The target is a hotdog fold thioesterase from Corynebacterium.

Target sequence: MDLMKAINEIGEGPATEQQLEAINNRASGYSALLGLKFIALSQQEVVAELAVGEHHLQPAGLVNGGVYCGIGETVGSLAGMVCAPGRSIVGVNNSTDFIASVKAGVITAVCRPIQLGNRTQLFEIIMSHEGNEVARTILRTMVR

Starting minibinder: MSEEYLRLFRRAIYSYYAYMSPEDRAFARRVTQLLIKNGVDGVSDADLLRALRIIDEAVDASGSRNAARSLRTIRILERAVRR

Folding the sequences together gives this model.
Amino acid sequence: MDLMKAINEIGEGPATEQQLEAINNRASGYSALLGLKFIALSQQEVVAELAVGEHHLQPAGLVNGGVYCGIGETVGSLAGMVCAPGRSIVGVNNSTDFIASVKAGVITAVCRPIQLGNRTQLFEIIMSHEGNEVARTILRTMVR
Amino acid sequence: MSEEYLRLFRRAIYSYYAYMSPEDRAFARRVTQLLIKNGVDGVSDADLLRALRIIDEAVDASGSRNAARSLRTIRILERAVRR
Repeated sequence: MDLMKAINEIGEGPATEQQLEAINNRASGYSALLGLKFIALSQQEVVAELAVGEHHLQPAGLVNGGVYCGIGETVGSLAGMVCAPGRSIVGVNNSTDFIASVKAGVITAVCRPIQLGNRTQLFEIIMSHEGNEVARTILRTMVR
Repeated sequence: MSEEYLRLFRRAIYSYYAYMSPEDRAFARRVTQLLIKNGVDGVSDADLLRALRIIDEAVDASGSRNAARSLRTIRILERAVRR
């Protein structure tokens, strides 16, 4: 079963534990390279964790800003697919603010829809570490 | 108040989710899903307080230097349950 079919089976959500496992087992490409683990999926929210590893760090030992952009893009795009089942989703704009540095531990990303139109979607992805916001993405997608 | 409660609760749960045991994660996720679906009044006071205790323990486990803010949020959420 491919990733799109697994996402479509969720419907409005919330995804069951088996459905989350299916999504995480089919995550490939950039999501897998980042090491994202999805822990909640529904049309109201998508939540993921990223355990910080050496390959996420810039030379000074802090999480590279691009990692936050990648989290926002990946989590927001999945939310777009959940919110427009059976439709193709492409990113249009990713605006990411880097708010606080992270050296290690777990980054949690919480995505919620700001606006769901027939042709475009807008998502907010707030990334937290140890109870503090460390980055924030606003992702605009297009529904094809 | 219910919408603000849900927002504060979700932030607290997900910020410390990684530091919970598997059993505590399962319980916290179930409470969160009920809050999203049914609002605060749709979850028992006992379940809300248990979830807040789980977050409190996760804050301790995390070793977070921001524990004071997180604990203050937990206390606000507890007081709302007890009124």

All structures and binding outcomes here come from computation, not from experiment.

What happens when the binder takes the replacement Y14M? The candidate is predicted to bind far worse than the start, which is retained. In the binder's first helix, Tyr14 hydrogen-bonds to the target's Glu45 and rests against Glu45, Val47 and Val110. Methionine yields no reliable bound structure, perhaps because it offers neither a flat ring nor a hydroxyl.

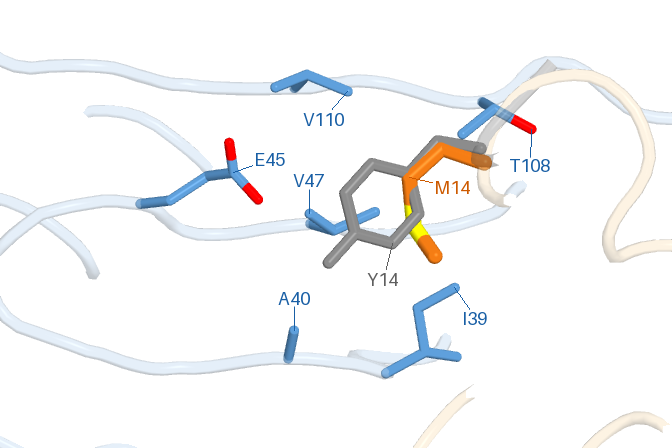
Y14M near target Glu45, Val47 and Val110, with the old side chain gray, the new one orange and target residues blue. These views use one predicted model apiece and draw its polar contacts as dashes; some don't hold up in repeat predictions, and the text doesn't count them.

How does K37L+N66S fare? It is predicted to improve binding greatly, and both replacements carry forward. In the binder's second helix, Lys37 has no lasting partner, whereas Leu37 lies against target Pro14, a natural nonpolar pairing. In a binder loop, Ser66 keeps the hydrogen bond that asparagine makes to target Asn132. Binder Gln33 also gains a hydrogen bond to the backbone of target Ala15. Neither replacement can be credited alone.

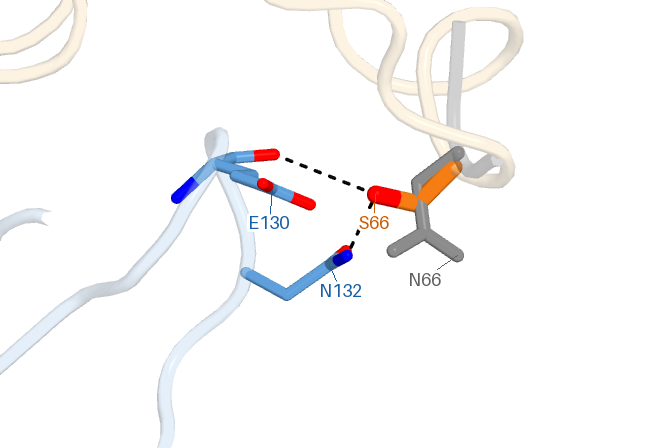
N66S beside target Glu130 and Asn132.

What does R65E do in the same loop? This charge reversal is predicted to impair binding relative to the best design so far, and is dropped. Neither side chain steadily touches the target, so the contacts leave the result unexplained.

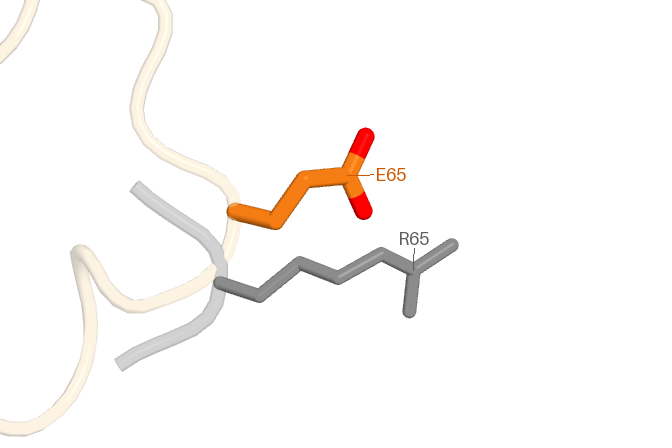
R65E, with no target residue close enough to draw.

What follows from Y17F in the first helix? The candidate is predicted to bind worse, so tyrosine stays. Both rings lie against target Ile39, but binder Arg10 and Tyr16 lose their packing with target Glu45 and Gly131, respectively. The hydroxyl may help seat the helix, though it has no evident hydrogen-bond partner on the target.

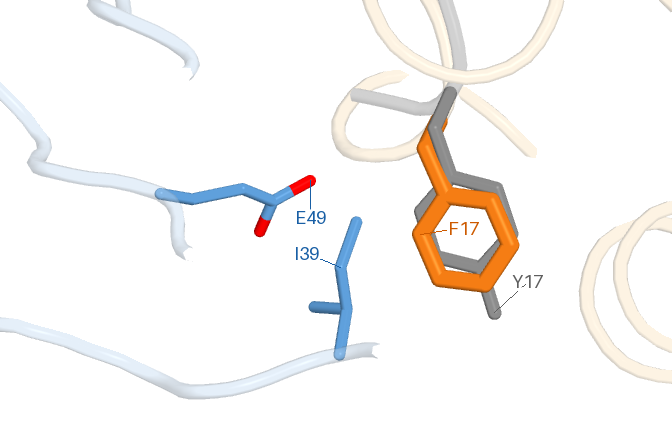
Y17F beside target Ile39 and Glu49.

How does the first helix respond to R10N? The replacement is predicted to impair binding severely and is discarded. Binder Arg10 lies along target Glu45 and forms a salt bridge with it, while the short, neutral asparagine only grazes it. Reach and positive charge probably both matter.

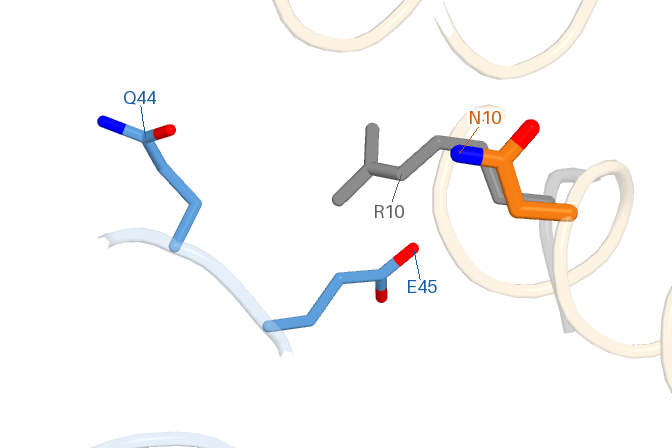
R10N beside target Gln44 and Glu45.

What about I36N+S64R? The pair is predicted to bind far worse, and neither replacement is kept. Ile36, in the binder's second helix, nestles against target Pro14, Gln44 and Glu45, while Ser64 in the binder's loop touches target Glu130. The candidate cannot be placed dependably on the target. Lost nonpolar packing, added bulk in the loop, or both could be responsible.

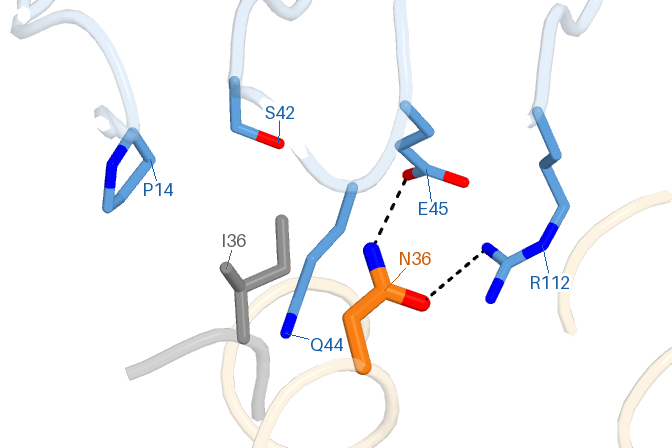
I36N near target Pro14, Gln44 and Glu45.

What is the effect of R69K in the fourth helix? Predicted binding is about the same, and arginine stays. Either side chain hydrogen-bonds to target Asn132, suggesting that one long, positive donor can stand in for the other.

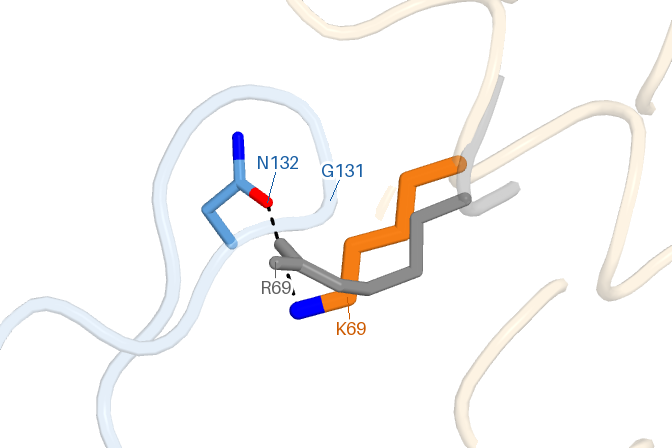
R69K beside target Gly131 and Asn132.

Where does S15D lead? This candidate is predicted to bind far better and becomes the best design so far. Ser15, in the binder's first helix, only skims target Thr108, Ser128 and Gly131. Aspartate hydrogen-bonds to Ser128 and settles against Gly131. Binder Arg11 also gains hydrogen bonds to the target backbone at Thr108 and Ile126, although binder Arg29 loses its salt bridge with target Glu17. The carboxylate, a good acceptor for a serine hydroxyl, may also help orient Arg11 one helical turn away.

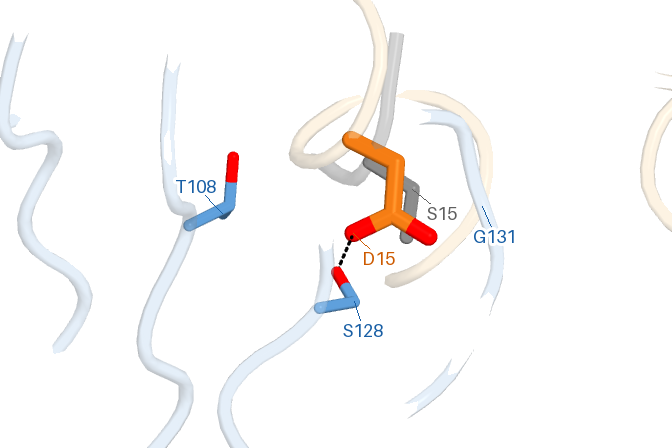
S15D beside target Thr108, Ser128 and Gly131.

How does A26R+S70N compare? It is predicted to bind worse and is set aside. In the binder's second helix, Arg26 brushes target Glu17, where alanine has no regular contact. In the fourth, Asn70 remains as marginal as serine near target Glu130 and Gly131. Binder Arg11 loses hydrogen bonds to target Thr108 and Ser128, a possible cause that cannot be traced to either replacement.

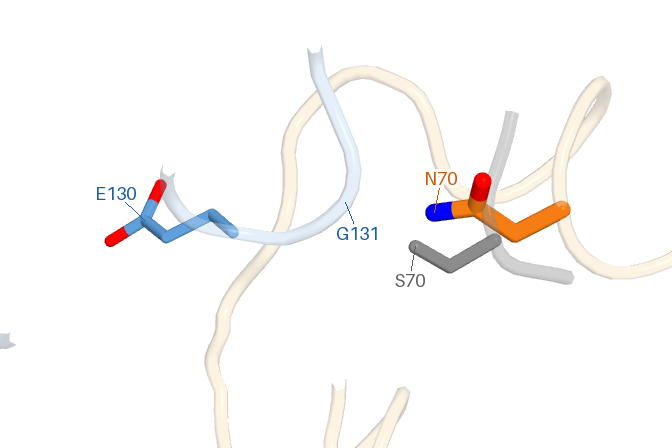
S70N beside target Glu130 and Gly131.

What does R11V do to the first helix's interactions? It is predicted to impair binding greatly, so arginine remains. Binder Arg11 hydrogen-bonds to target Ser128 and the backbone of Thr108 and Ile126, while lying across Val110 and Ile126. Valine scarcely reaches Val110, and binder Asp15 loses its bond to target Ser128. This supports the idea that Arg11 and Asp15 work together.

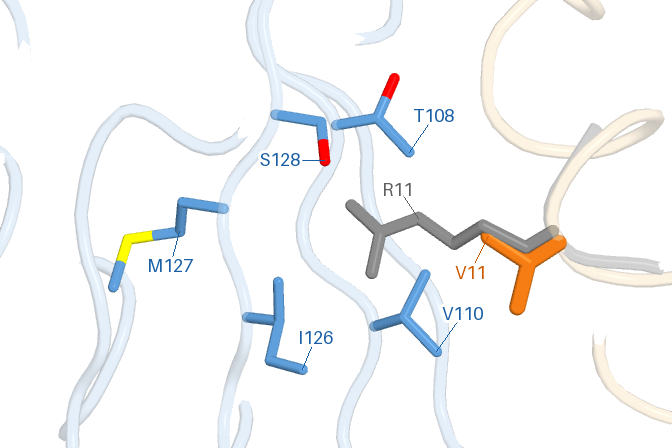
R11V near target Thr108, Val110, Ile126 and Ser128.

And R29V, in the second helix? The candidate is predicted to bind far worse and is not kept. Binder Arg29 makes only glancing contact with target Glu17, Leu20 and Ile39, yet valine leaves no trustworthy model of the complex. Those contacts do not explain so large an effect; lost charge attraction or valine's poor fit in helices might contribute.

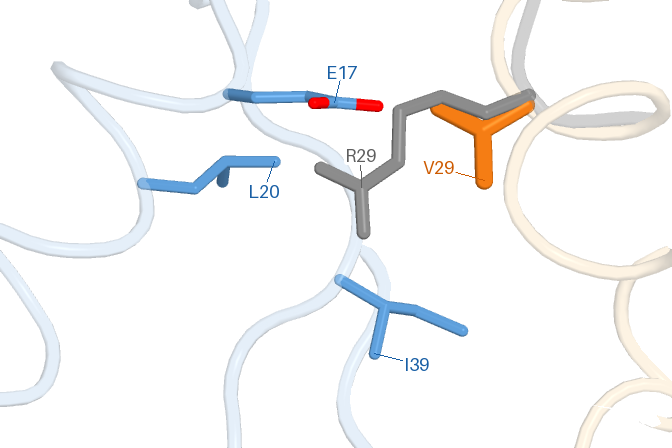
R29V near target Glu17, Leu20 and Ile39.

What comes of R10Y+R69A? The pair is predicted to impair binding severely and is dropped. It removes binder Arg10's salt bridge to target Glu45 and binder Arg69's faint contact with target Gly131 and Asn132, and no convincing complex emerges. R10N makes the salt bridge the likelier cause, but R69A is not tested alone.

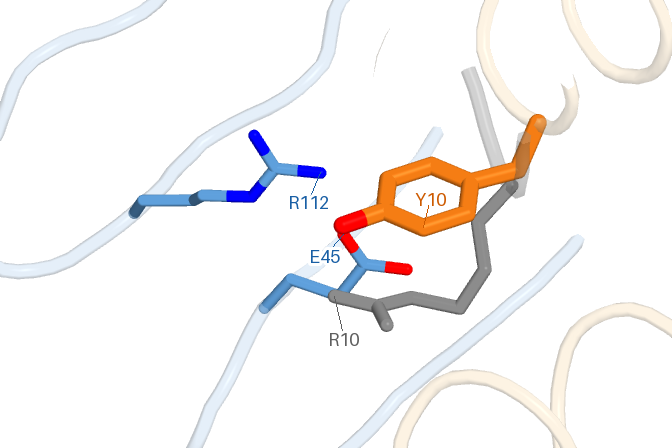
R10Y beside target Glu45 and Arg112.

How does R10V fare by itself? It is predicted to bind far worse, so binder Arg10 stays. Valine cannot form the salt bridge to target Glu45, and the binder's placement becomes uncertain. As with asparagine and tyrosine, the missing positive charge is a plausible reason.

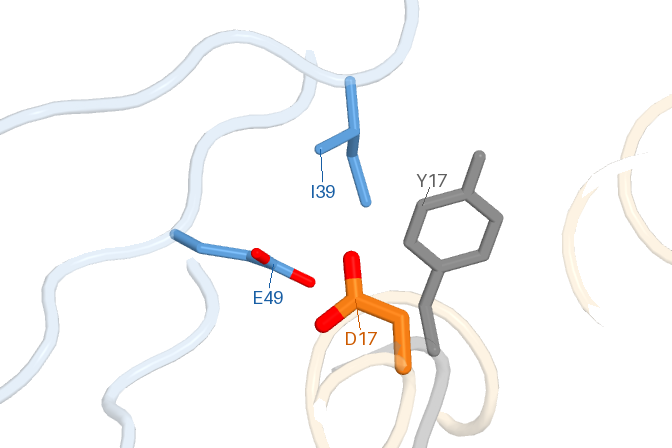
Y17D laid onto the earlier design's pose, beside target Ile39 and Glu49.

Correction of order: the candidate Y17D comes just before R10V, and both are compared with the same best design so far. What does Y17D do? It is predicted to impair binding greatly and is discarded. Binder Tyr17 covers target Ile39, whereas aspartate gives no dependable bound arrangement. A small, charged group probably suits this nonpolar spot poorly.

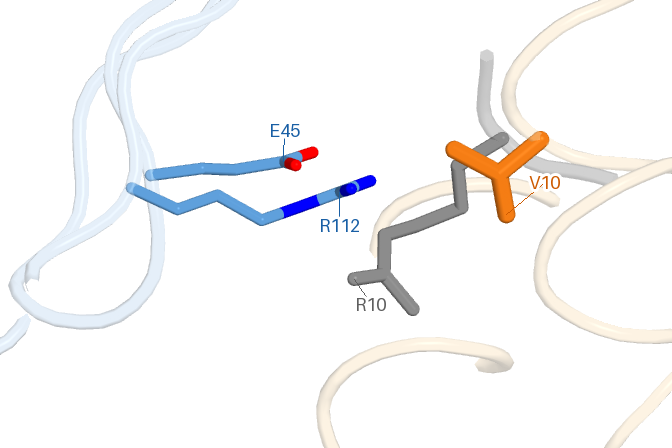
R10V beside target Glu45 and Arg112.

What results from Y17V+R69L? The candidate is predicted to bind far worse, and neither replacement stays. Binder Val17 hardly reaches target Ile39, against which tyrosine rests, and binder Leu69 loses arginine's light touch on target Gly131 and Asn132. Binder Arg11 also loses hydrogen bonds. A need for the ring fits the other replacements at position 17, though R69L may contribute.

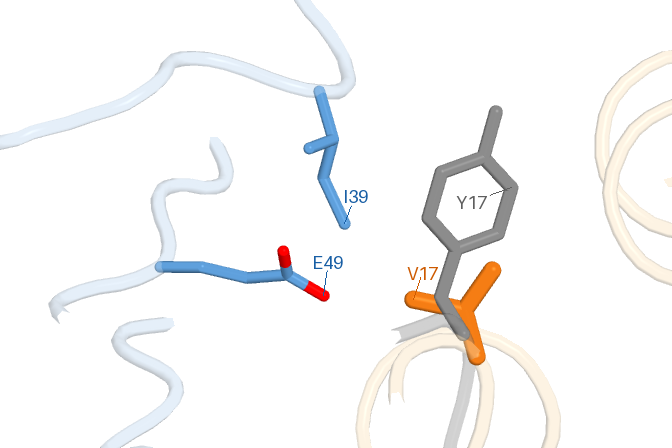
Y17V beside target Ile39 and Glu49.

How about D15E+S64T? Together they are predicted to impair binding and are not adopted. Binder Glu15 touches target Ser128 without aspartate's hydrogen bond, and binder Thr64 gives up serine's bond and packing with target Glu130. Binder Arg11 also loses its bonds to the target backbone. Both sites may be sensitive to side-chain size, but their effects cannot be separated.

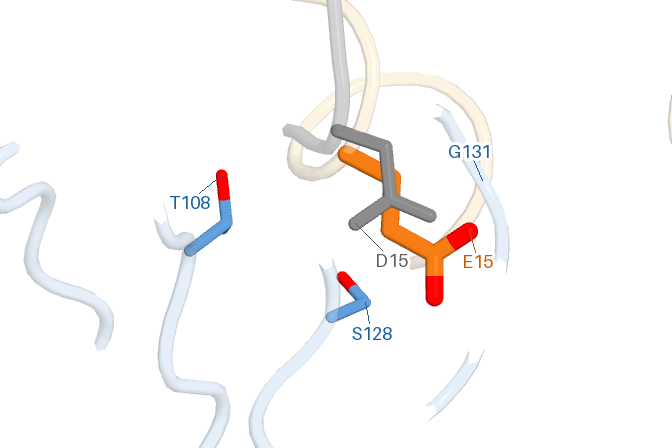
D15E beside target Thr108, Ser128 and Gly131.

What happens with Y16H+S64N? This candidate is predicted to bind far worse and is set aside. Tyr16, in the binder's first helix, lies against target Glu130 and hydrogen-bonds to its backbone, while histidine merely grazes Gly131. Binder Asn64 still bonds to Glu130, now through the target's backbone, and binder Ser66 loses its bond to that residue. The lost tyrosine contacts are a plausible cause, though not an isolated one.

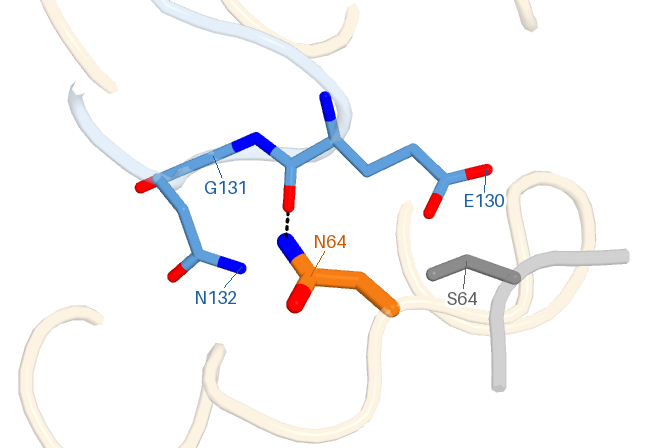
S64N beside target Glu130, Gly131 and Asn132.

The best design overall carries S15D+K37L+N66S and is predicted to bind far better than the start, with a confidently modelled interface.

Final sequence: MSEEYLRLFRRAIYDYYAYMSPEDRAFARRVTQLLILNGVDGVSDADLLRALRIIDEAVDASGSRSAARSLRTIRILERAVRR

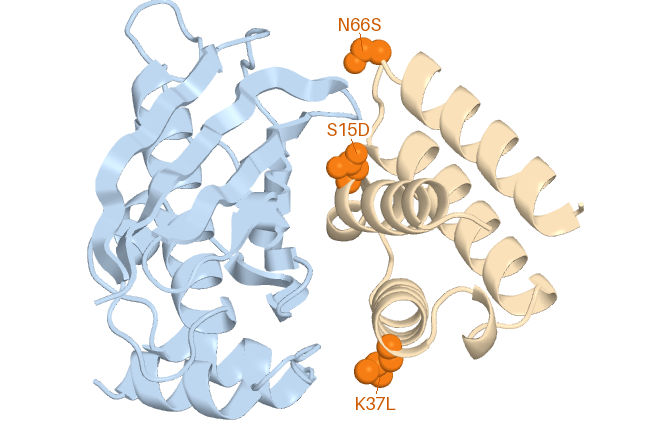
The final complex, with the target pale blue, the binder pale orange and side chains that differ from the start as orange spheres.

Against this target, the predictions favor an interface led by the binder's first helix. They favor a long, positive Arg10 for target Glu45, Arg11 reaching the target backbone at Thr108 and Ile126, and a short acceptor, Asp15, for target Ser128. Tyrosines are preferred at binder position 14, against target Glu45 and Val47, at 17, against target Ile39, and probably at 16, against target Glu130.

On evidence from paired replacements only, they also favor nonpolar binder residues Ile36 and Leu37 around target Pro14, and small serines at binder positions 64 and 66 beside target Glu130 and Asn132. Binder position 69 tolerates lysine. The predictions argue against shortening or neutralizing the binder's arginines at 10 and 11, replacing its interface tyrosines, or enlarging Ser64. They also disfavor valine at 29 and glutamate at 65, even though the binder's arginines there make little or no direct contact.